Client: Which surface does the binder cover? My target is a VapC family toxin from a type II toxin-antitoxin system of Methylibium sp.

The target sequence is: MKRYLLDTHILIWALTQPRRLSTRARQVLEYEDVHVSVLSLWEMLVKQERRRLPLPDGSLVNVVEKAGARWLALHPAHAEAGLSLGALHGDPIDRMLVGTARVERMVLMTRDEQILERAAPILGELLMEA

The starting design, a 94-residue minibinder, is: SELEELLEKLPGLDPDDIKILLIPAFFFAAVENGFPGPSFRALFRIDERIDKVVKKAFEDEESAEVLLEKAEEAVEEVLEEEEEEEEEEEEEEQ

Backbone model:
Amino acid sequence: MKRYLLDTHILIWALTQPRRLSTRARQVLEYEDVHVSVLSLWEMLVKQERRRLPLPDGSLVNVVEKAGARWLALHPAHAEAGLSLGALHGDPIDRMLVGTARVERMVLMTRDEQILERAAPILGELLMEA
Amino acid sequence: SELEELLEKLPGLDPDDIKILLIPAFFFAAVENGFPGPSFRALFRIDERIDKVVKKAFEDEESAEVLLEKAEEAVEEVLEEEEEEEEEEEEEEQ
């Protein structure tokens, strides 16, 4: 049974503009085993503190759980795997999410073109355009 | 409500901007108030219903108050439907 990992932007779109998601991505969110990393929680909390998160104040933890996703704790293996992916430029959170997907054998859901192009050799079928 | 006050202060918002504000606002409120049945499935149905309510409000030049009232009713209907579907699925699995 496949498990899915959301990148942060996919989670935000699901909560604000779900029509931007593909039909397949929405079906995954509704019916499949979906996870969100604590890294995405951190990124959202930082944005919220800076008043740049397009979501109301409230418990992001509870909202995500009620929506049907499971939180995925961060383990040292996730960080080590993310660091070894130096071919992915820029955002260290993205690299850690790709590393997490590989270690946990989860399908990473993203629309970031750089991730889709550069992580495909690493993730293979564990990568899905959302 | 805070949403009504915001809408009154930001004249010129288009329907898409309003939907981006309303959808998560109602979902977060449902979670905070313990309303049963908020899920991604419910969220996506809320998106569909809010889209219709907002478009109609702009076509008919409805006030912000009428828009919010209709939006709240639509969200409550979705959440009740989702709760009923969850209860039926649980009974069939037993």

Consultant: It covers a largely hydrophobic patch of helices and loops, including target L15, L55, P56, L60, V63 and A67, with R19 and E30 at the rim. The binder meets it mainly with its second and third helices. Nothing here is measured: structures and binding effects alike are a model's predictions.

Client: What's the likely effect of L13M?

Consultant: Likely a gain in binding. Neither leucine nor methionine at this binder loop position makes lasting contact with the target, so the contacts don't explain it. L13M is carried forward.

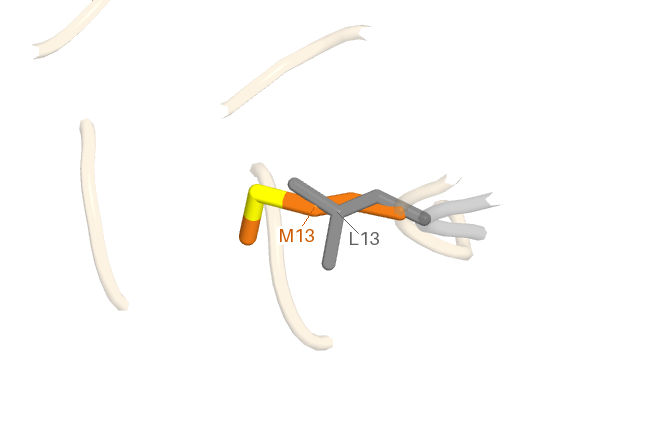
L13M has no target residue close enough to draw; close-ups show old side chains in gray, new ones in orange and target residues in blue. Dashes in these pictures mark polar contacts in a single prediction; some don't hold up in repeat predictions, and the text doesn't count them.

Client: Will F28Y let the binder engage the target more strongly?

Consultant: No, far less strongly, by prediction. F28, in the second helix, nestles against target L55, P56, L60 and V63, whereas the tyrosine variant has no reliable bound arrangement. Burying a hydroxyl among those nonpolar side chains may be costly. F28 stays.

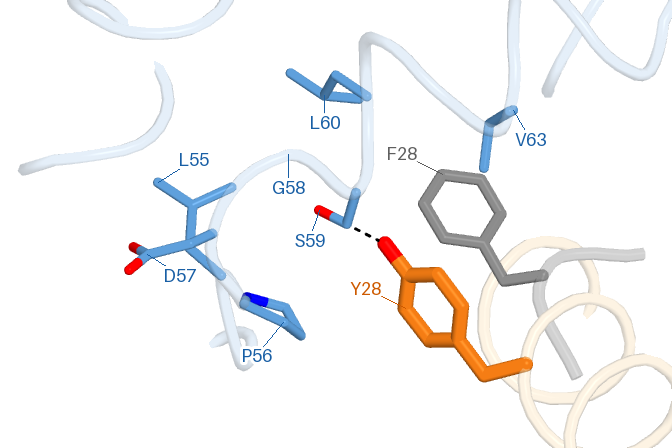
F28Y beside target L55, P56, L60 and V63.

Client: Does the variant with I20Y and E32I retain less affinity than the best design so far?

Consultant: Yes, it is predicted to retain far less. Both mutations are in the second helix. Tyrosine rests on target Q17 as isoleucine does, and position 32 stays clear of the target, but binder V31 loses touch with target N62. The bulkier ring might shift the helix, though neither mutation can be blamed individually. Both are dropped.

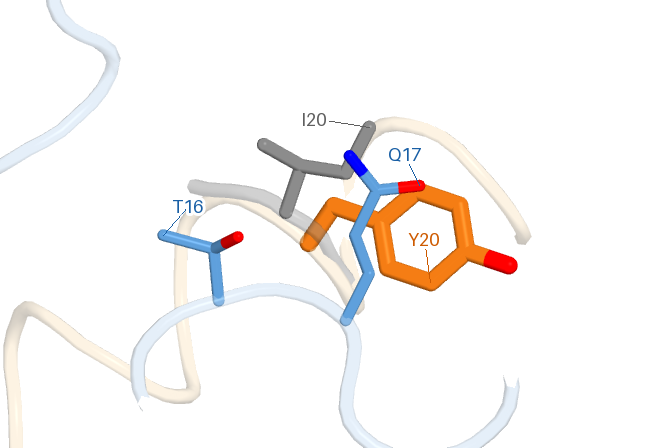
I20Y near target T16 and Q17.

Client: How do E2M and S39Q together change affinity?

Consultant: They probably lower it sharply. Binder E2, in the first helix, has no stable target contact, and loop residue S39 only grazes target K66 and A67. The variant cannot be placed on the target with confidence, leaving the cause unclear. Neither mutation is kept.

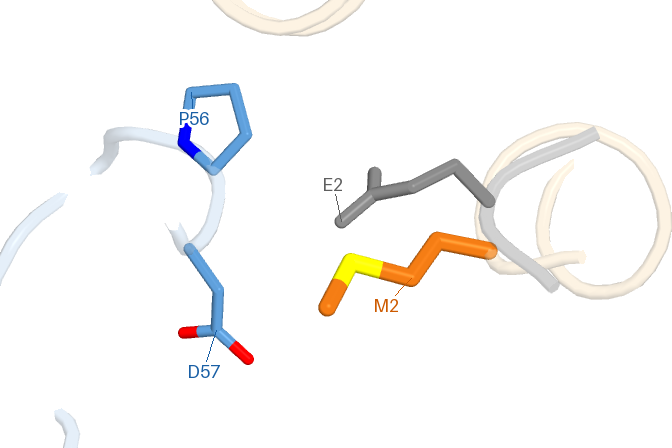
E2M near target P56 and D57, with the variant laid onto the earlier design's pose.

Client: What should I expect from P38T with D47E?

Consultant: Likely a gain in binding. In the binder's loop, P38 leans on target K66, while threonine just brushes K66 and A67. In the third helix, glutamate preserves aspartate's packing on target P18 and R19 and its salt bridge to R19. Extra reach could suit that bridge, or threonine could relax the loop, but the credit can't be divided. Both join L13M.

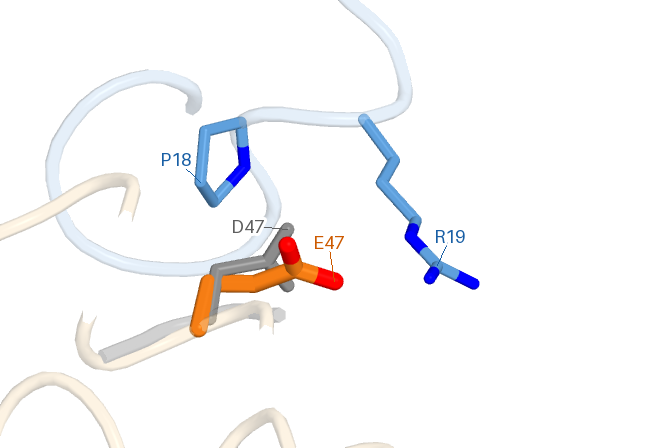
D47E beside target P18 and R19.

Client: Will I23V strengthen the interaction?

Consultant: No, predicted binding is about as strong. Both side chains at this second-helix position only skim target L15 and T16, so the missing methyl group presumably contributes little. I23 stays.

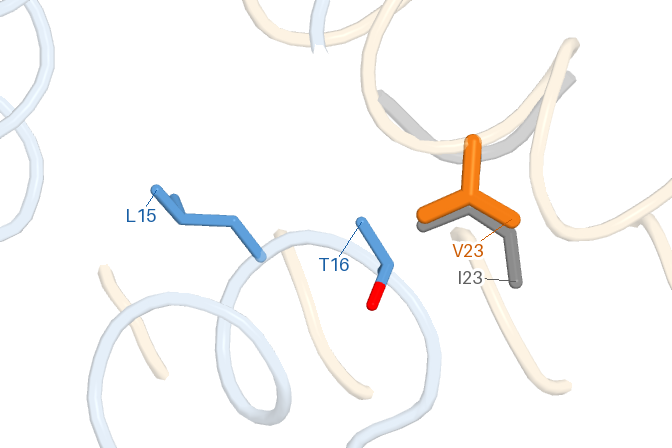
I23V near target L15 and T16.

Client: Does the L43V variant retain less affinity than the best design so far?

Consultant: No, it is predicted to hold more. Valine, like leucine, sits against target L15 from the third helix. Binder F27 now also meets L15, and binder T38 packs against target K66 and hydrogen-bonds to its backbone. The shorter side chain may let its neighbors settle closer. L43V is carried forward.

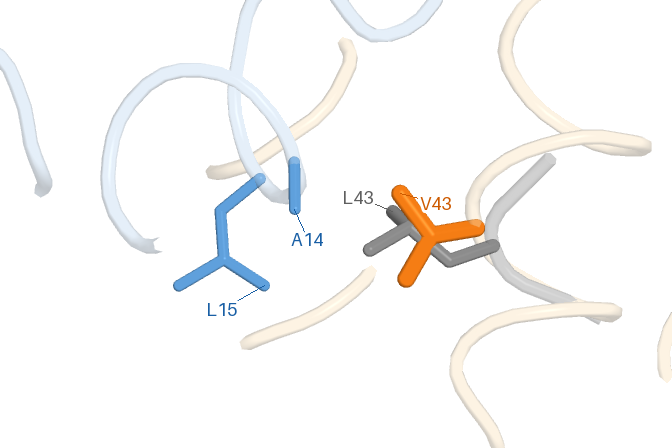
L43V beside target A14 and L15.

Client: How does K19L with I20T change affinity?

Consultant: It probably leaves it unchanged. In the second helix, leucine removes a positive charge near target R19 and grazes target T16, while threonine keeps isoleucine's contact with target Q17. Binder E47 gains a hydrogen bond to the R19 backbone, but binder T38 no longer packs on target K66. These shifts may offset each other, and neither mutation is adopted.

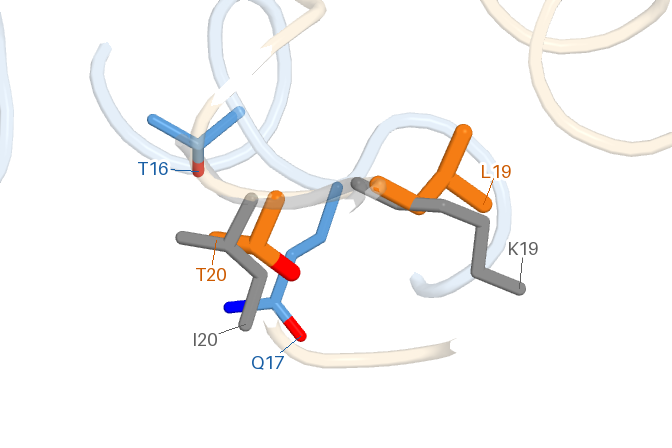
K19L and I20T near target T16 and Q17.

Client: What's the likely effect of E88A?

Consultant: Likely no real change in binding. This fourth-helix position has no lasting target contact as glutamate or alanine, so its charge seems to matter little. E88 stays.

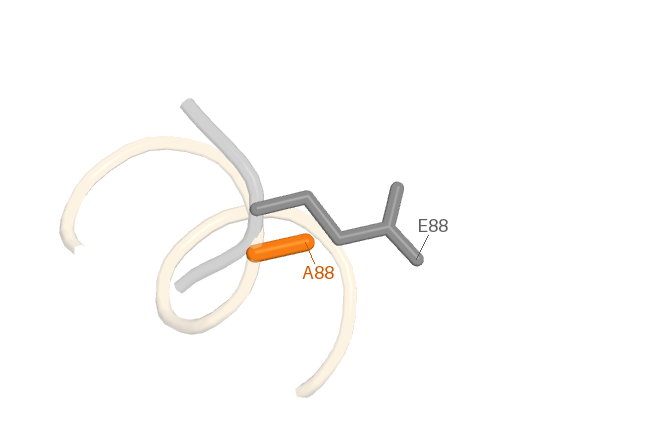
E88A, with no target residue close enough to draw.

Client: Will L21Q with I23V let the binder engage more strongly?

Consultant: No, it is expected to bind about as strongly. In the second helix, position 21 stays off the target with either residue, and valine at 23 again only skims target L15 and T16. Binder E2 comes near the like-charged target D57, at no evident net cost. The pair is set aside.

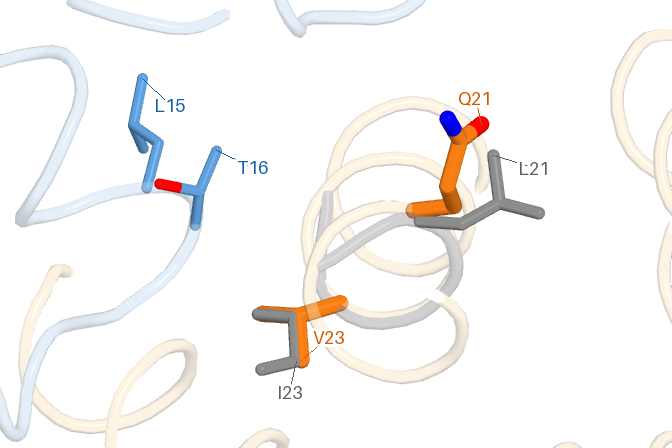
L21Q and I23V, with target L15 and T16.

Client: Does the P24A variant retain less affinity than the best design so far?

Consultant: Yes, far less, according to the model. From the second helix, proline fits against target T16, L55 and P56, while alanine reaches only P56. Binder I20 picks up target T16 and binder E47 bonds to the target R19 backbone, but binder T38 loses its packing on target K66. Alanine usually suits helices, yet here proline's ring appears to supply a shape the target needs. P24 stays.

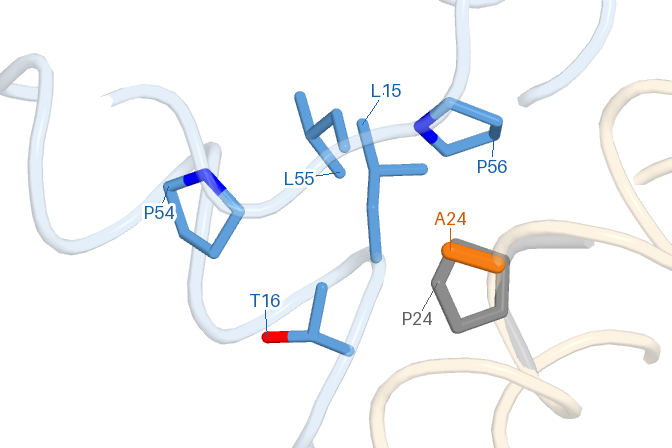
P24A facing target T16, L55 and P56.

Client: How does I20T with P24G change affinity?

Consultant: It probably lowers it. Threonine touches target T16 as well as Q17, but glycine gives up proline's snug fit and merely grazes target L15, T16 and P56. Binder I23 gains target T16, and E47 again bonds to the target R19 backbone. However, binder T38 loses its hold on target K66, and binder F40 leaves target L11.

Losing the proline ring is a plausible cause, although this pair doesn't isolate it, and the contacts don't explain why the drop is milder than with P24A. Neither mutation is kept.

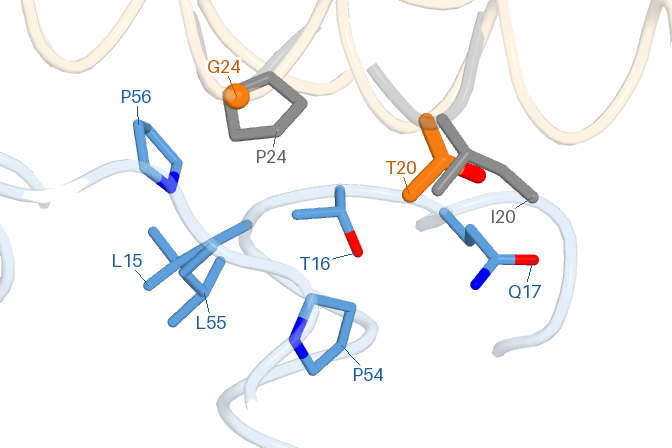
I20T and P24G near target T16, Q17, L55 and P56.

Client: What's the likely effect of K19L alone?

Consultant: Likely no real change in binding. Leucine removes the like-charge pairing with target R19 and lightly touches it and target T16, while binder E47 gains the backbone hydrogen bond to R19. The repulsion may be weak to begin with, as it often is between flexible, exposed side chains. K19 stays.

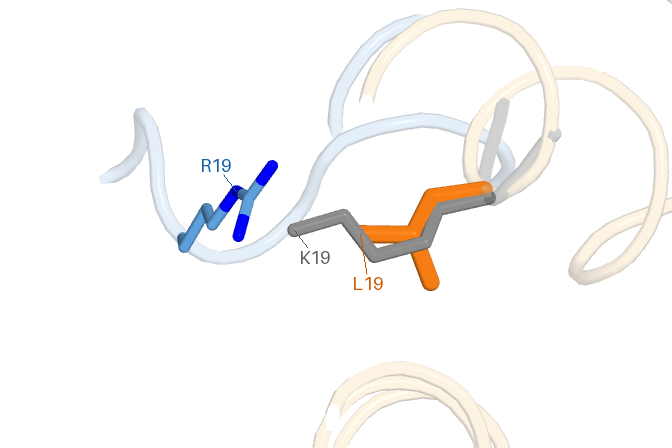
K19L near target R19.

Client: Will E77K make the binder hold on more tightly?

Consultant: No, about as tightly in the prediction. The charge reverses, but neither residue at this fourth-helix position engages the target. E77 stays.

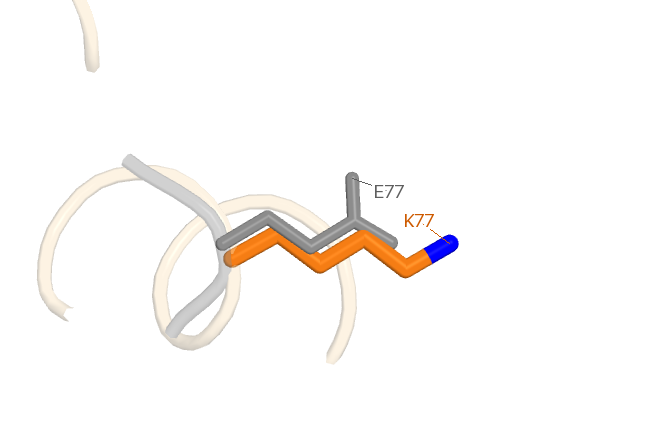
E77K, with no target residue close enough to draw.

Client: Does the variant with K19Q and F28W retain less affinity than the best design so far?

Consultant: Yes, it is predicted to retain less. Glutamine replaces the repulsion from target R19 with a hydrogen bond, and binder E47 bonds to that arginine's backbone. Tryptophan keeps phenylalanine's partners and adds target L15, but binder V31 separates from target N62. The larger ring may fit poorly despite touching more, though the two mutations' effects can't be separated. Both are dropped.

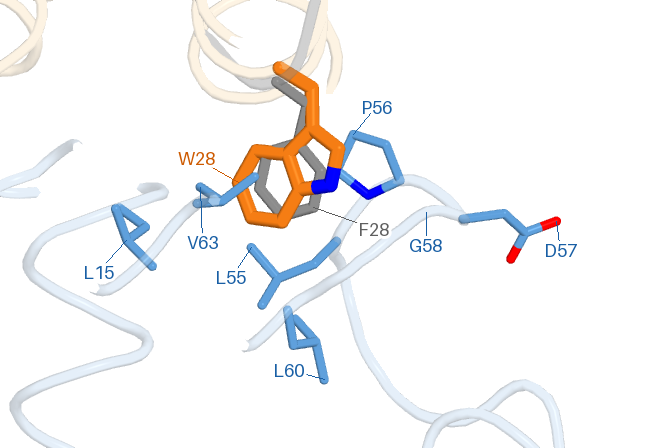
F28W among target L15, L55, P56, L60 and V63.

Client: How does F44V change affinity?

Consultant: It probably lowers it. From the third helix, phenylalanine spans target P18, R26, L29 and E30, whereas valine reaches only P18. Binder V43 gains target P18, binder E47 gains target Q17 and the R19 backbone, and binder K19 is no longer close to R19. Those adjustments apparently can't replace the ring's broad coverage. F44 stays.

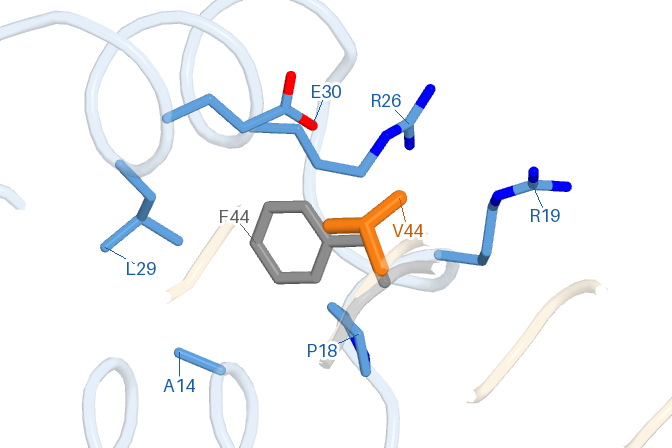
F44V facing target P18, R26, L29 and E30.

Client: What's the likely effect of F27M?

Consultant: Likely a large loss in binding. Phenylalanine, in the second helix, bridges target L15, V63 and A67. Methionine keeps V63 and A67 but misses L15, and binder T38 stops packing on target K66. A slim, flexible chain probably fills this space less well than a flat ring. F27 stays.

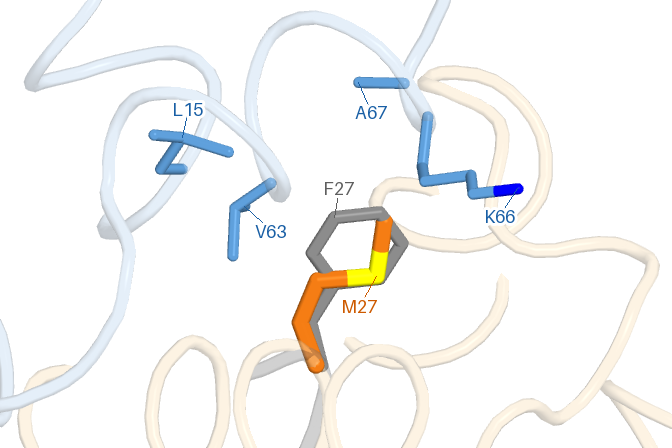
F27M among target L15, V63, K66 and A67.

Client: Which design comes out best overall?

Consultant: The one carrying L13M, P38T, L43V and D47E. It is predicted to bind far better than the starting design, and its modelled interface is confident.

Its sequence is: SELEELLEKLPGMDPDDIKILLIPAFFFAAVENGFPGTSFRAVFRIEERIDKVVKKAFEDEESAEVLLEKAEEAVEEVLEEEEEEEEEEEEEEQ

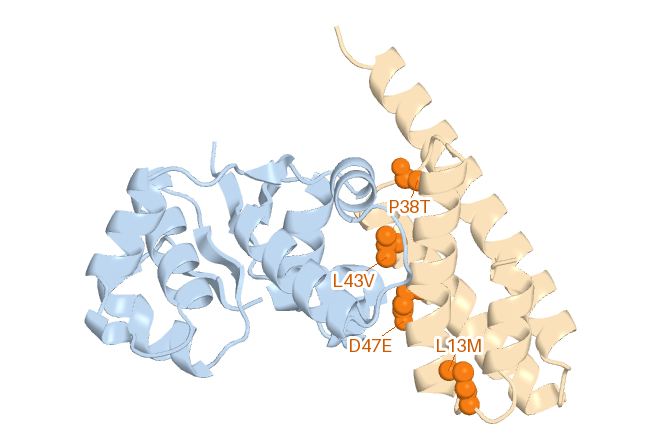
The final complex, with the target in pale blue, the binder in pale orange and side chains that differ from the start as orange spheres.

Client: So what does this target want from a binder?

Consultant: The predictions favor a closely fitted hydrophobic core: binder P24 against target T16, L55 and P56, and phenylalanines at 27 and 28 over the patch formed by target L15, L55, L60, V63 and A67. They also favor a broad ring at binder 44, across target P18, R26, L29 and E30, and the smaller valine at 43. Binder V31 and F40 add packing, with F40 bonding backbone to backbone with target A67, though neither is varied here.

At the rim, the favored design has T38 bonded to the target K66 backbone, and acidic E47 and D51 paired with target R19. It also keeps methionine at 13, whose predicted benefit is unexplained.

The predictions argue against removing the rings at binder 24, 27 or 44, against tyrosine and possibly tryptophan at 28, and against the pairs I20Y with E32I and E2M with S39Q. They offer little reward for removing the charge at 19, trimming 23 or changing distant charges in the fourth helix.